# Substitutions in a minibinder against a Silvibacterium histidine phosphatase

A tryptophan sitting directly beside an arginine marks the modeled binding site on this histidine phosphatase family protein from Silvibacterium. All structures here are computed, and every verdict on binding is a prediction from those models rather than a measurement.

Target: MSTRFTLIAHAATESQRTAAFPWNEPITQRERERLATHGWPAPKASQVWAAPEARTQETARLLRLEPAIAEALRDCDYGEWRGRTMDEVQSAEPEGLMAWLTTPDAAPHGGESIEQLIRRVGAWLDSDLKPQHIVTVTHPACIRAAIVHALRLPALLFWRFDIAPLTLTDLRRSGPTWTVRCAGCTLLRAEPLE

Starting binder, 81 residues: SAEEVLEEFQEFMSEMLSAPKNFADSDEGDLSDDEIDKIKELFGLSDDDIDNLEDLLTFDSVQSRAAQMAQELIEKAEAEQ

The two are predicted to dock like this:
Amino acid sequence: MSTRFTLIAHAATESQRTAAFPWNEPITQRERERLATHGWPAPKASQVWAAPEARTQETARLLRLEPAIAEALRDCDYGEWRGRTMDEVQSAEPEGLMAWLTTPDAAPHGGESIEQLIRRVGAWLDSDLKPQHIVTVTHPACIRAAIVHALRLPALLFWRFDIAPLTLTDLRRSGPTWTVRCAGCTLLRAEPLE
Amino acid sequence: SAEEVLEEFQEFMSEMLSAPKNFADSDEGDLSDDEIDKIKELFGLSDDDIDNLEDLLTFDSVQSRAAQMAQELIEKAEAEQ
């Protein structure tokens, strides 16, 4: 039996463009216009989910999806770094930033470590999901975590998967085996809708 | 040493984080050839990538590049024993 996971990264936010740790923020107006003018030929999925944050819910709505909420796919908890730029964190807490990037069980911000995030997302991927097609709108960090879990990679390889906004990652599960069909692939049509 | 690795990492981060800020504050046409070459080196970009720097320089890509540099610095220090 096999399950297809279509994991969609939410549309871009200002924090992504300014290299800041995410917070409770909307997607950009440019992305709203992009979604309005370029369509996605959504498949007939068996289940549709979206992470609880406004940015993921808004992306799902603009893609014409009607998702159930997947709390397990909420963004990484960045603790006290939420809303701060990486430049601010590097200046104030350089050892902490280094630990965050090099030590997967470290949580210098007081939130979730990379290992904790991978376990949370991995548990969702391994849960008793139907052997069908699941579409979900989530965060780049969750998609990185999903790939690491699915391929049973060392946690530090989390950083090796650069997932851009409004991209699609296709994971397939058949028994105990996972296949990555694509990571960070084009989601929207190349030509605008008429 | 651990102190030296951290100092090298901090220098890299200061250069890398300055580059995205400078690019976001100006049009791409305002950058000199030397500035473009430095951005390409810092972020591991090709000539094909330069046309859309704004779309390539995000929180997620900056973290990936920073993690790569941090790992390389640690590995270099361990190899020198």
């Amino acid at each position: 039996m096999s399950t297809r996971f279509t994991l969609i990264a939410h549309a871009a936010t200002e924090s992504q463009r300014t290299a800041a740790f995410p917070w409770n923020e909307p997607i950009t107006q440019r992305e709203r216009e992009r979604l309005a003018t370029h369509g996605w030929p959504a498949p007939k999925a068996s289940q549709v989910w979206a992470a609880p944050e406004a940015r993921t819910q808004e992306t799902a709505r603009l893609l014409r999806l009607e998702p159930a909420i997947a709390e397990a796919l909420r963004d990484c908890d960045y603790g006290e770094w939420r809303g701060r730029t990486m430049d601010e964190v590097q200046s104030a807490e350089p050892e902490g930033l280094m630990a965050w990037l090099t030590t997967p069980d470290a949580a210098p911000h007081g939130g979730e470590s990379i290992e904790q995030l991978i376990r949370r997302v991995g548990a969702w991927l391994d849960s008793d999901l139907k052997p069908q097609h699941i579409v979900t709108v989530t965060h780049p960090a969750c998609i990185r975590a999903a790939i690491v879990h699915a391929l049973r990679l060392p946690a530090l390889l989390f950083w090796r998967f650069d997932i851009a906004p409004l991209t699609l990652t296709d994971l397939r599960r058949s028994g105990p085996t996972w296949t990555v069909r694509c990571a960070g692939c084009t989601l929207l049509r190349a030509e605008p809708l008429e | 040493s651990a102190e030296e690795v951290l100092e090298e990492f901090q220098e890299f981060m200061s250069e890398m984080l300055s580059a995205p800020k400078n690019f976001a504050d100006s049009d791409e046409g305002d950058l000199s050839d030397d500035e473009i070459d430095k951005i390409k080196e810092l972020f591991g970009l090709s000539d094909d990538d330069i046309d859309n720097l704004e779309d390539l320089l995000t929180f997620d890509s900056v973290q990936s590049r920073a993690a790569q540099m941090a790992q390389e610095l640690i590995e270099k220090a361990e190899a020198e024993q």

The binder's third helix lies against that tryptophan, target W159, with the preceding loop near target R17 and R30. Its first helix covers the target surface from M86 to L101. Substitutions always refer to the binder, and each candidate is compared with the parent, the best design so far.

## L17F + F59Y + Q71V

This candidate scores far below the parent. No reliable pose emerges, so no single substitution can be blamed. In the parent, F59 nestles among target Q16, A19–P22, Y78 and M86, a largely nonpolar setting that may not suit an added hydroxyl.

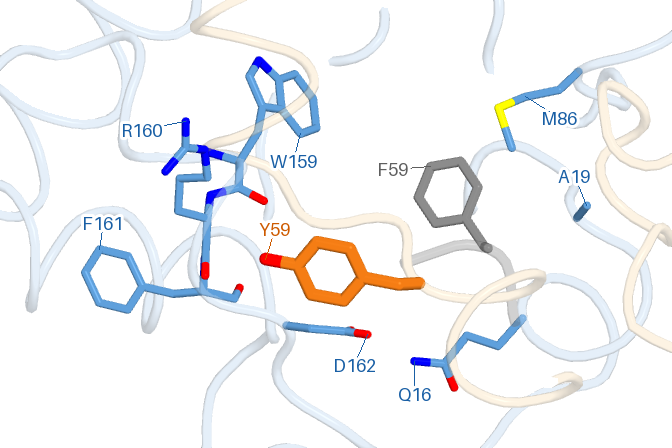
F59Y, overlaid on the parent's pose near target Q16, A19 and M86, with the old side chain gray, the new one orange and target residues blue. These views use one predicted model apiece and draw its polar contacts as dashes; the text follows the consensus of the predictions, so the two can differ.

## E28P + S64T

The pair scores level with the parent, which stays. Loop position 28 has no stable target contact either way. In the third helix, T64 keeps serine's hydrogen bonds to target R144 and the W159 backbone, and adds packing on D162 without evident benefit.

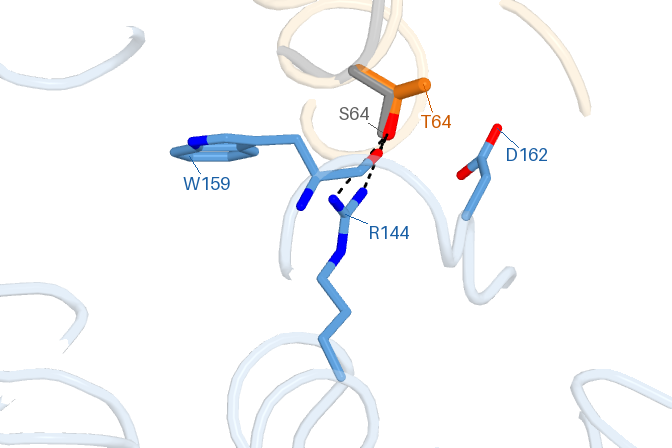
S64T beside target R144, W159 and D162.

## E54D + A67L

Here the candidate scores below the parent. The shorter D54 loses the salt bridge to target R17. L67 extends alanine's contacts with target L101 and W159 to T102 and L156, but binder D60 leaves target Q16 and P140 while pairing with R144. The added bulk may displace the helix.

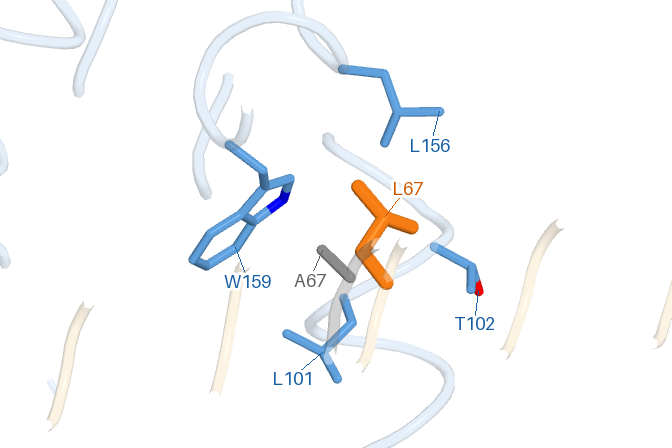
A67L among target L101, T102, L156 and W159.

## L17K + D60Q

These substitutions score far below the parent. K17 gains a salt bridge to target D87 but gives up leucine's packing on M86. Q60 loses the hydrogen bond to target Q16 and removes a negative charge near R144. Either loss could outweigh the new ion pair.

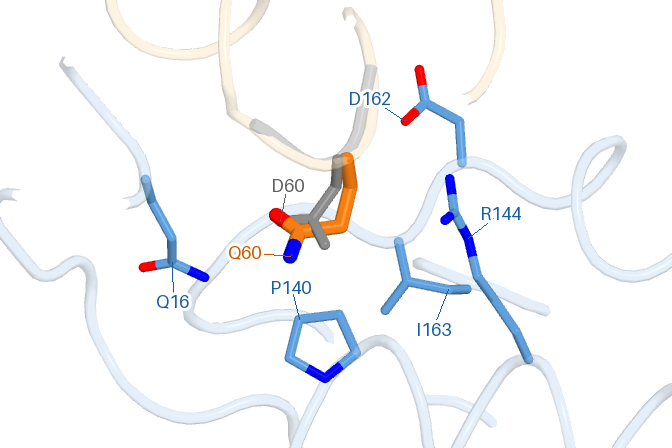
D60Q near target Q16, P140 and R144.

## F9L + Q10R + L17M

The combination scores about even with the parent and is not kept. In the first helix, L9 retains target M98 but loses L97 and L101, and R10 trades a backbone hydrogen bond to target Q90 for packing. M17 keeps target M86 and D87 and adds A19. Gains and losses may cancel.

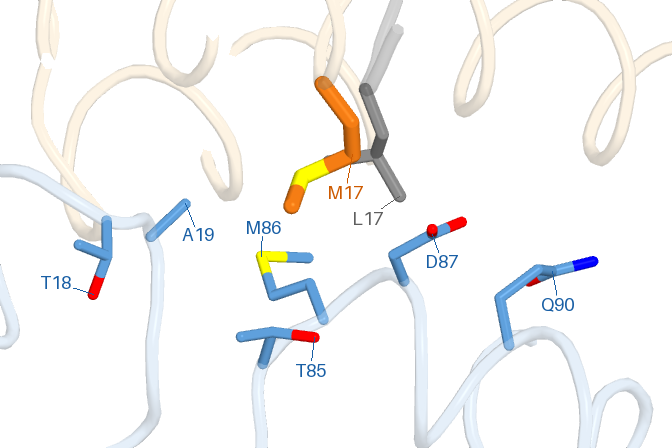
L17M beside target A19, M86 and D87.

## V5I + L6A + E54R

Again the score is essentially unchanged, and the parent stays. I5, like valine, only grazes target M98, while A6 gives up packing on P94, E95 and M98. R54 places a positive charge near target R17 and R30. A new salt bridge from binder D55 to target R34 may compensate.

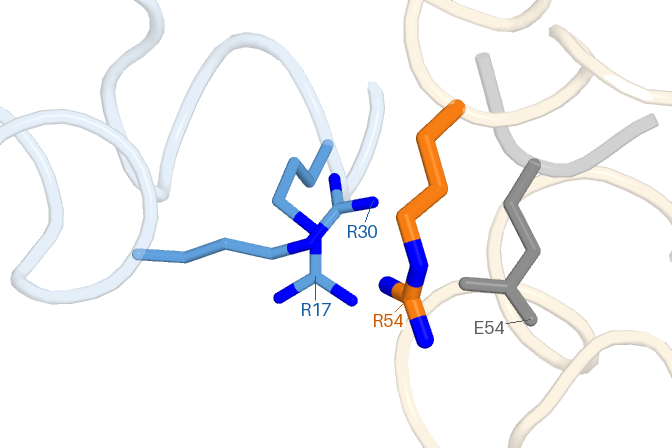
E54R near target R17 and R30.

## F9W + L17H + D60N

This set scores far below the parent. W9 keeps phenylalanine's contacts and adds a hydrogen bond to target Q90. H17 bonds to target D87 but leaves M86, and the uncharged N60 loses its bond to Q16. The echo of L17K + D60Q suggests that at least one of those two positions matters.

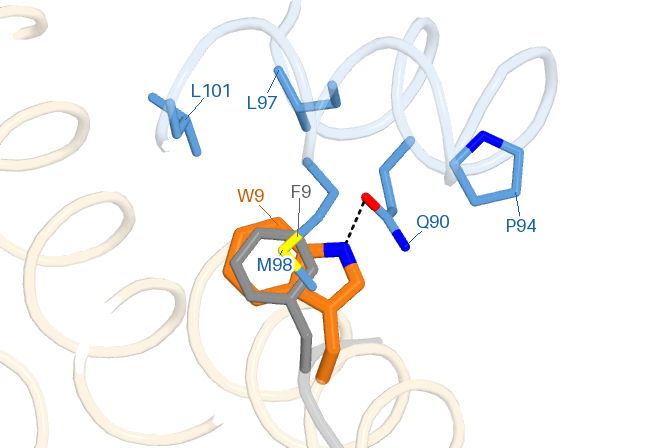
F9W among target Q90, L97, M98 and L101.

## Q10I + T58L + F59W

The candidate lands far below the parent. Its placement on the target is uncertain, so new contacts cannot be read. Tryptophan may be too large for the space F59 fills, although the neighboring T58L and the first-helix Q10I could also contribute.

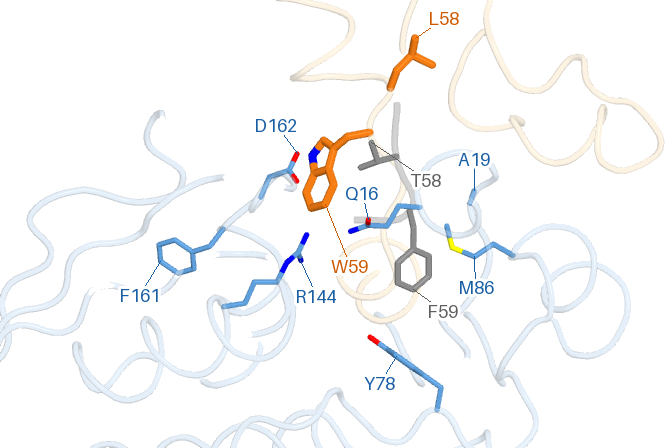
F59W and T58L, overlaid on the parent's pose near target Q16, A19, Y78 and M86.

## L6A + M13F + D60F

This candidate also scores far below the parent. The models settle on no dependable pose. L6A appeared earlier in a neutral combination, which points toward the new aromatic rings: F13 replaces a flexible methionine against target Q90, and F60 cannot supply aspartate's side-chain hydrogen bond to Q16.

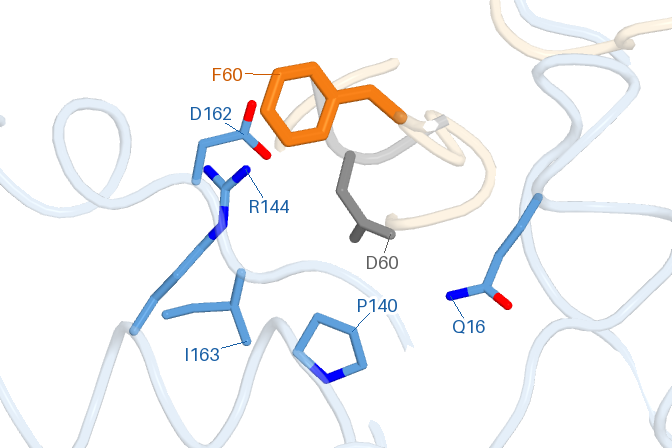
D60F, overlaid on the parent's pose near target Q16, P140 and R144.

## S61K + Q63A + S64Q

The trio scores above the parent and replaces it. All three sit early in the third helix. K61 forms a salt bridge with target D162, which serine only brushed. A63 exchanges a hydrogen bond to target W100 for packing on it, keeping W159 but leaving M86. Q64 drops the bond to target R144 and bonds to the backbone of both W159 and F161, while binder D60 now pairs with R144. Better charge pairing and a closer fit are plausible causes, but the substitutions share the credit.

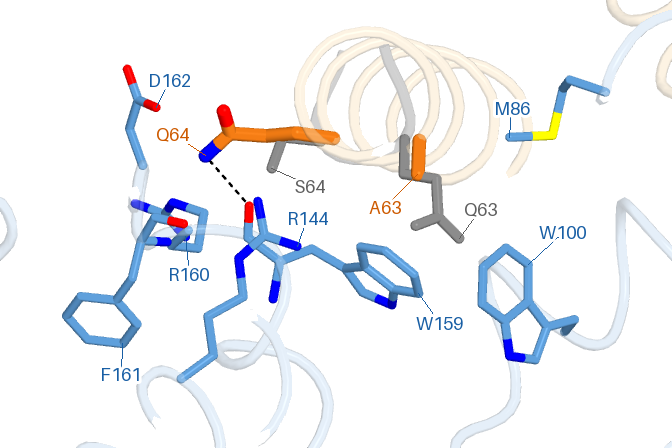
Q63A and S64Q near target W100, W159, F161 and D162.

## F59P + Q71E

The pair scores far below the new parent. P59 touches only target Q16 and A19, abandoning A20–P22, Y78, M86 and W100. E71 gains a salt bridge to target R160 but loses L156 and a bond to the L101 backbone. Loss of the ring's extensive packing is the likelier cause.

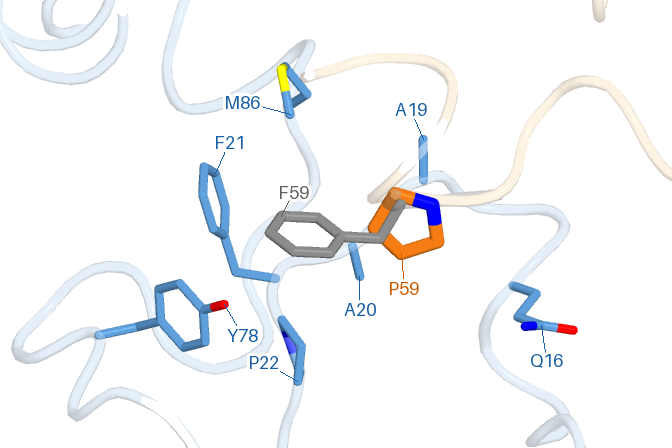
F59P near target A19, F21, P22, Y78 and M86.

## V5A + N22V

These changes score on a par with the parent and are not carried forward. Both lie at the margins of the interface in the first helix: position 5 still just skims target M98, and position 22 makes no lasting contact.

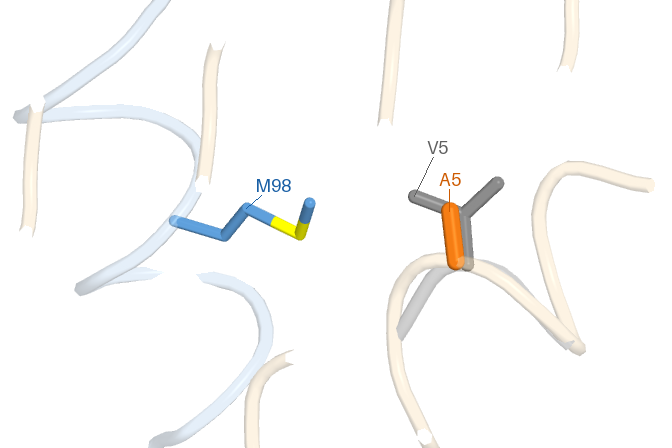
V5A beside target M98.

## P20H + Q68I

This candidate scores above the parent and takes its place. Neither original residue held a stable contact. In the first helix, H20 bonds to the backbone of target R17 and packs on T18 and A19; binder A24 also gains a backbone bond to R17. In the third helix, I68 packs on target R160, whose long side chain offers nonpolar surface. The wider interface may explain the gain, even though binder F59 loses target Y78 and W100, and D60 loses its salt bridge.

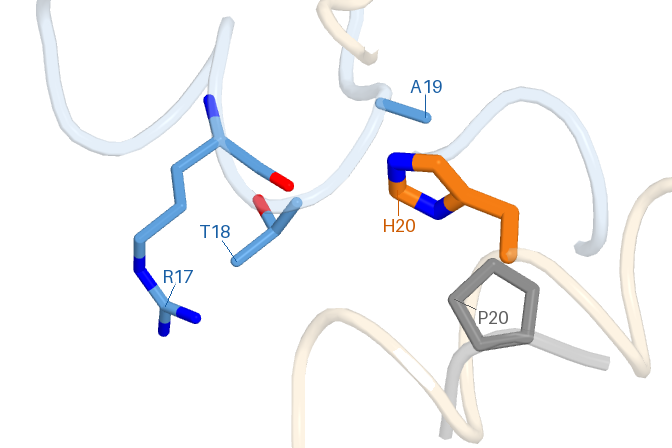
P20H beside target R17, T18 and A19, with the old binder overlaid on the new pose.

## L6Y + Q64S + A70M

The result scores roughly equal to the parent, which is retained. Y6 bonds to target E95 but leaves P94, and M70 reaches T102 as well as M98. S64 packs on target W159 without glutamine's bonds to the target backbone, so those bonds appear dispensable or offset here.

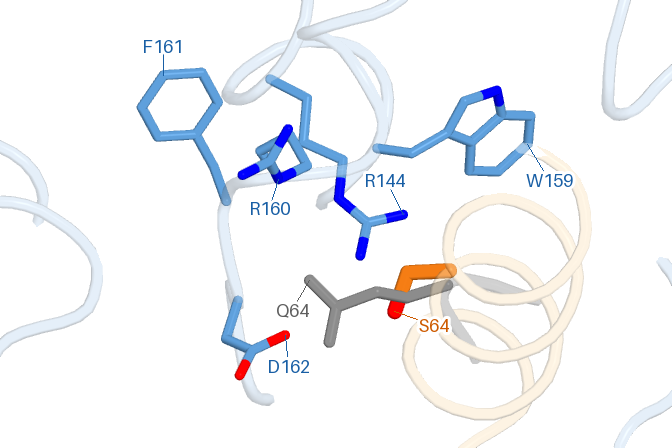
Q64S near target W159, F161 and D162.

## Q10L + Q64I + A66I

This set scores below the parent. L10 and I66 keep their predecessors' partners, target P94 and L101 respectively. I64 packs on target W159 and D162 but cannot replace glutamine's hydrogen bonds. Since serine also lost them in a neutral candidate, branched bulk at 64 or 66 may be the greater problem.

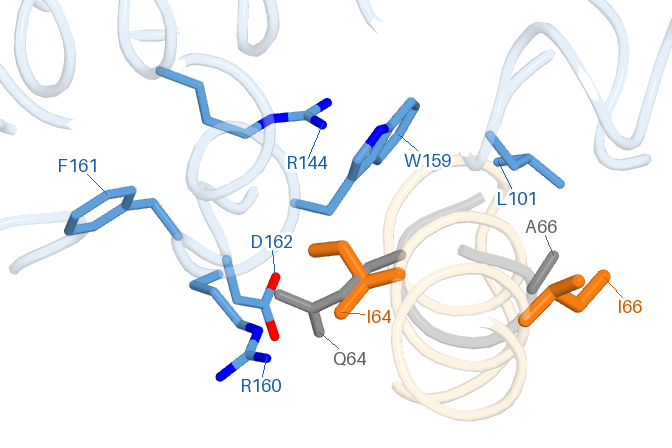
Q64I and A66I near target L101, W159, F161 and D162.

## V5K + D55T + A66P

The candidate scores far below the parent. No credible pose is available to separate the effects. T55 lacks the charge that paired with target R30 and R34, P66 probably disrupts the third helix, and K5 puts a charge beside nonpolar target M98.

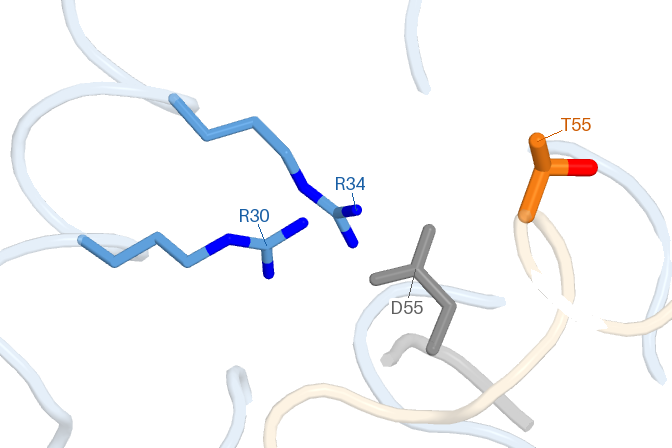
D55T, overlaid on the parent's pose near target R30 and R34.

## Final design and target preferences

The best design carries S61K + Q63A + S64Q and P20H + Q68I. It scores far above the starting binder, with a confidently predicted interface.

Final binder: SAEEVLEEFQEFMSEMLSAHKNFADSDEGDLSDDEIDKIKELFGLSDDDIDNLEDLLTFDKVAQRAAIMAQELIEKAEAEQ

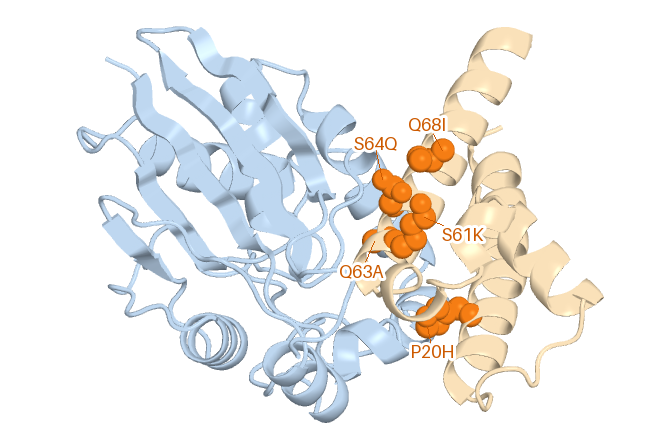
The final complex, with the target pale blue, the binder pale orange and side chains that differ from the start as orange spheres.

The predictions favor phenylalanine at binder position 59, against target A19–P22 and M86, and aspartate at 60, near target Q16 and R144. Every candidate altering either scores far below its parent, though always with other substitutions present.

Along the third helix, the favored pattern is lysine at 61 for target D162, a polar residue at 64, alanines at 63, 66 and 67 against target W100, L101 and W159, and isoleucine at 68 on target R160. In the first helix, the models favor nonpolar residues at 9 and 17, covering target M98 and M86, and histidine at 20 for the target R17 backbone. Aspartate at 55 complements target R30 and R34, while positions 6 and 54 appear more forgiving.

The predictions argue against bulk at the small third-helix positions, proline at 59 or 66, and trading nonpolar packing for a new salt bridge or hydrogen bond at 17.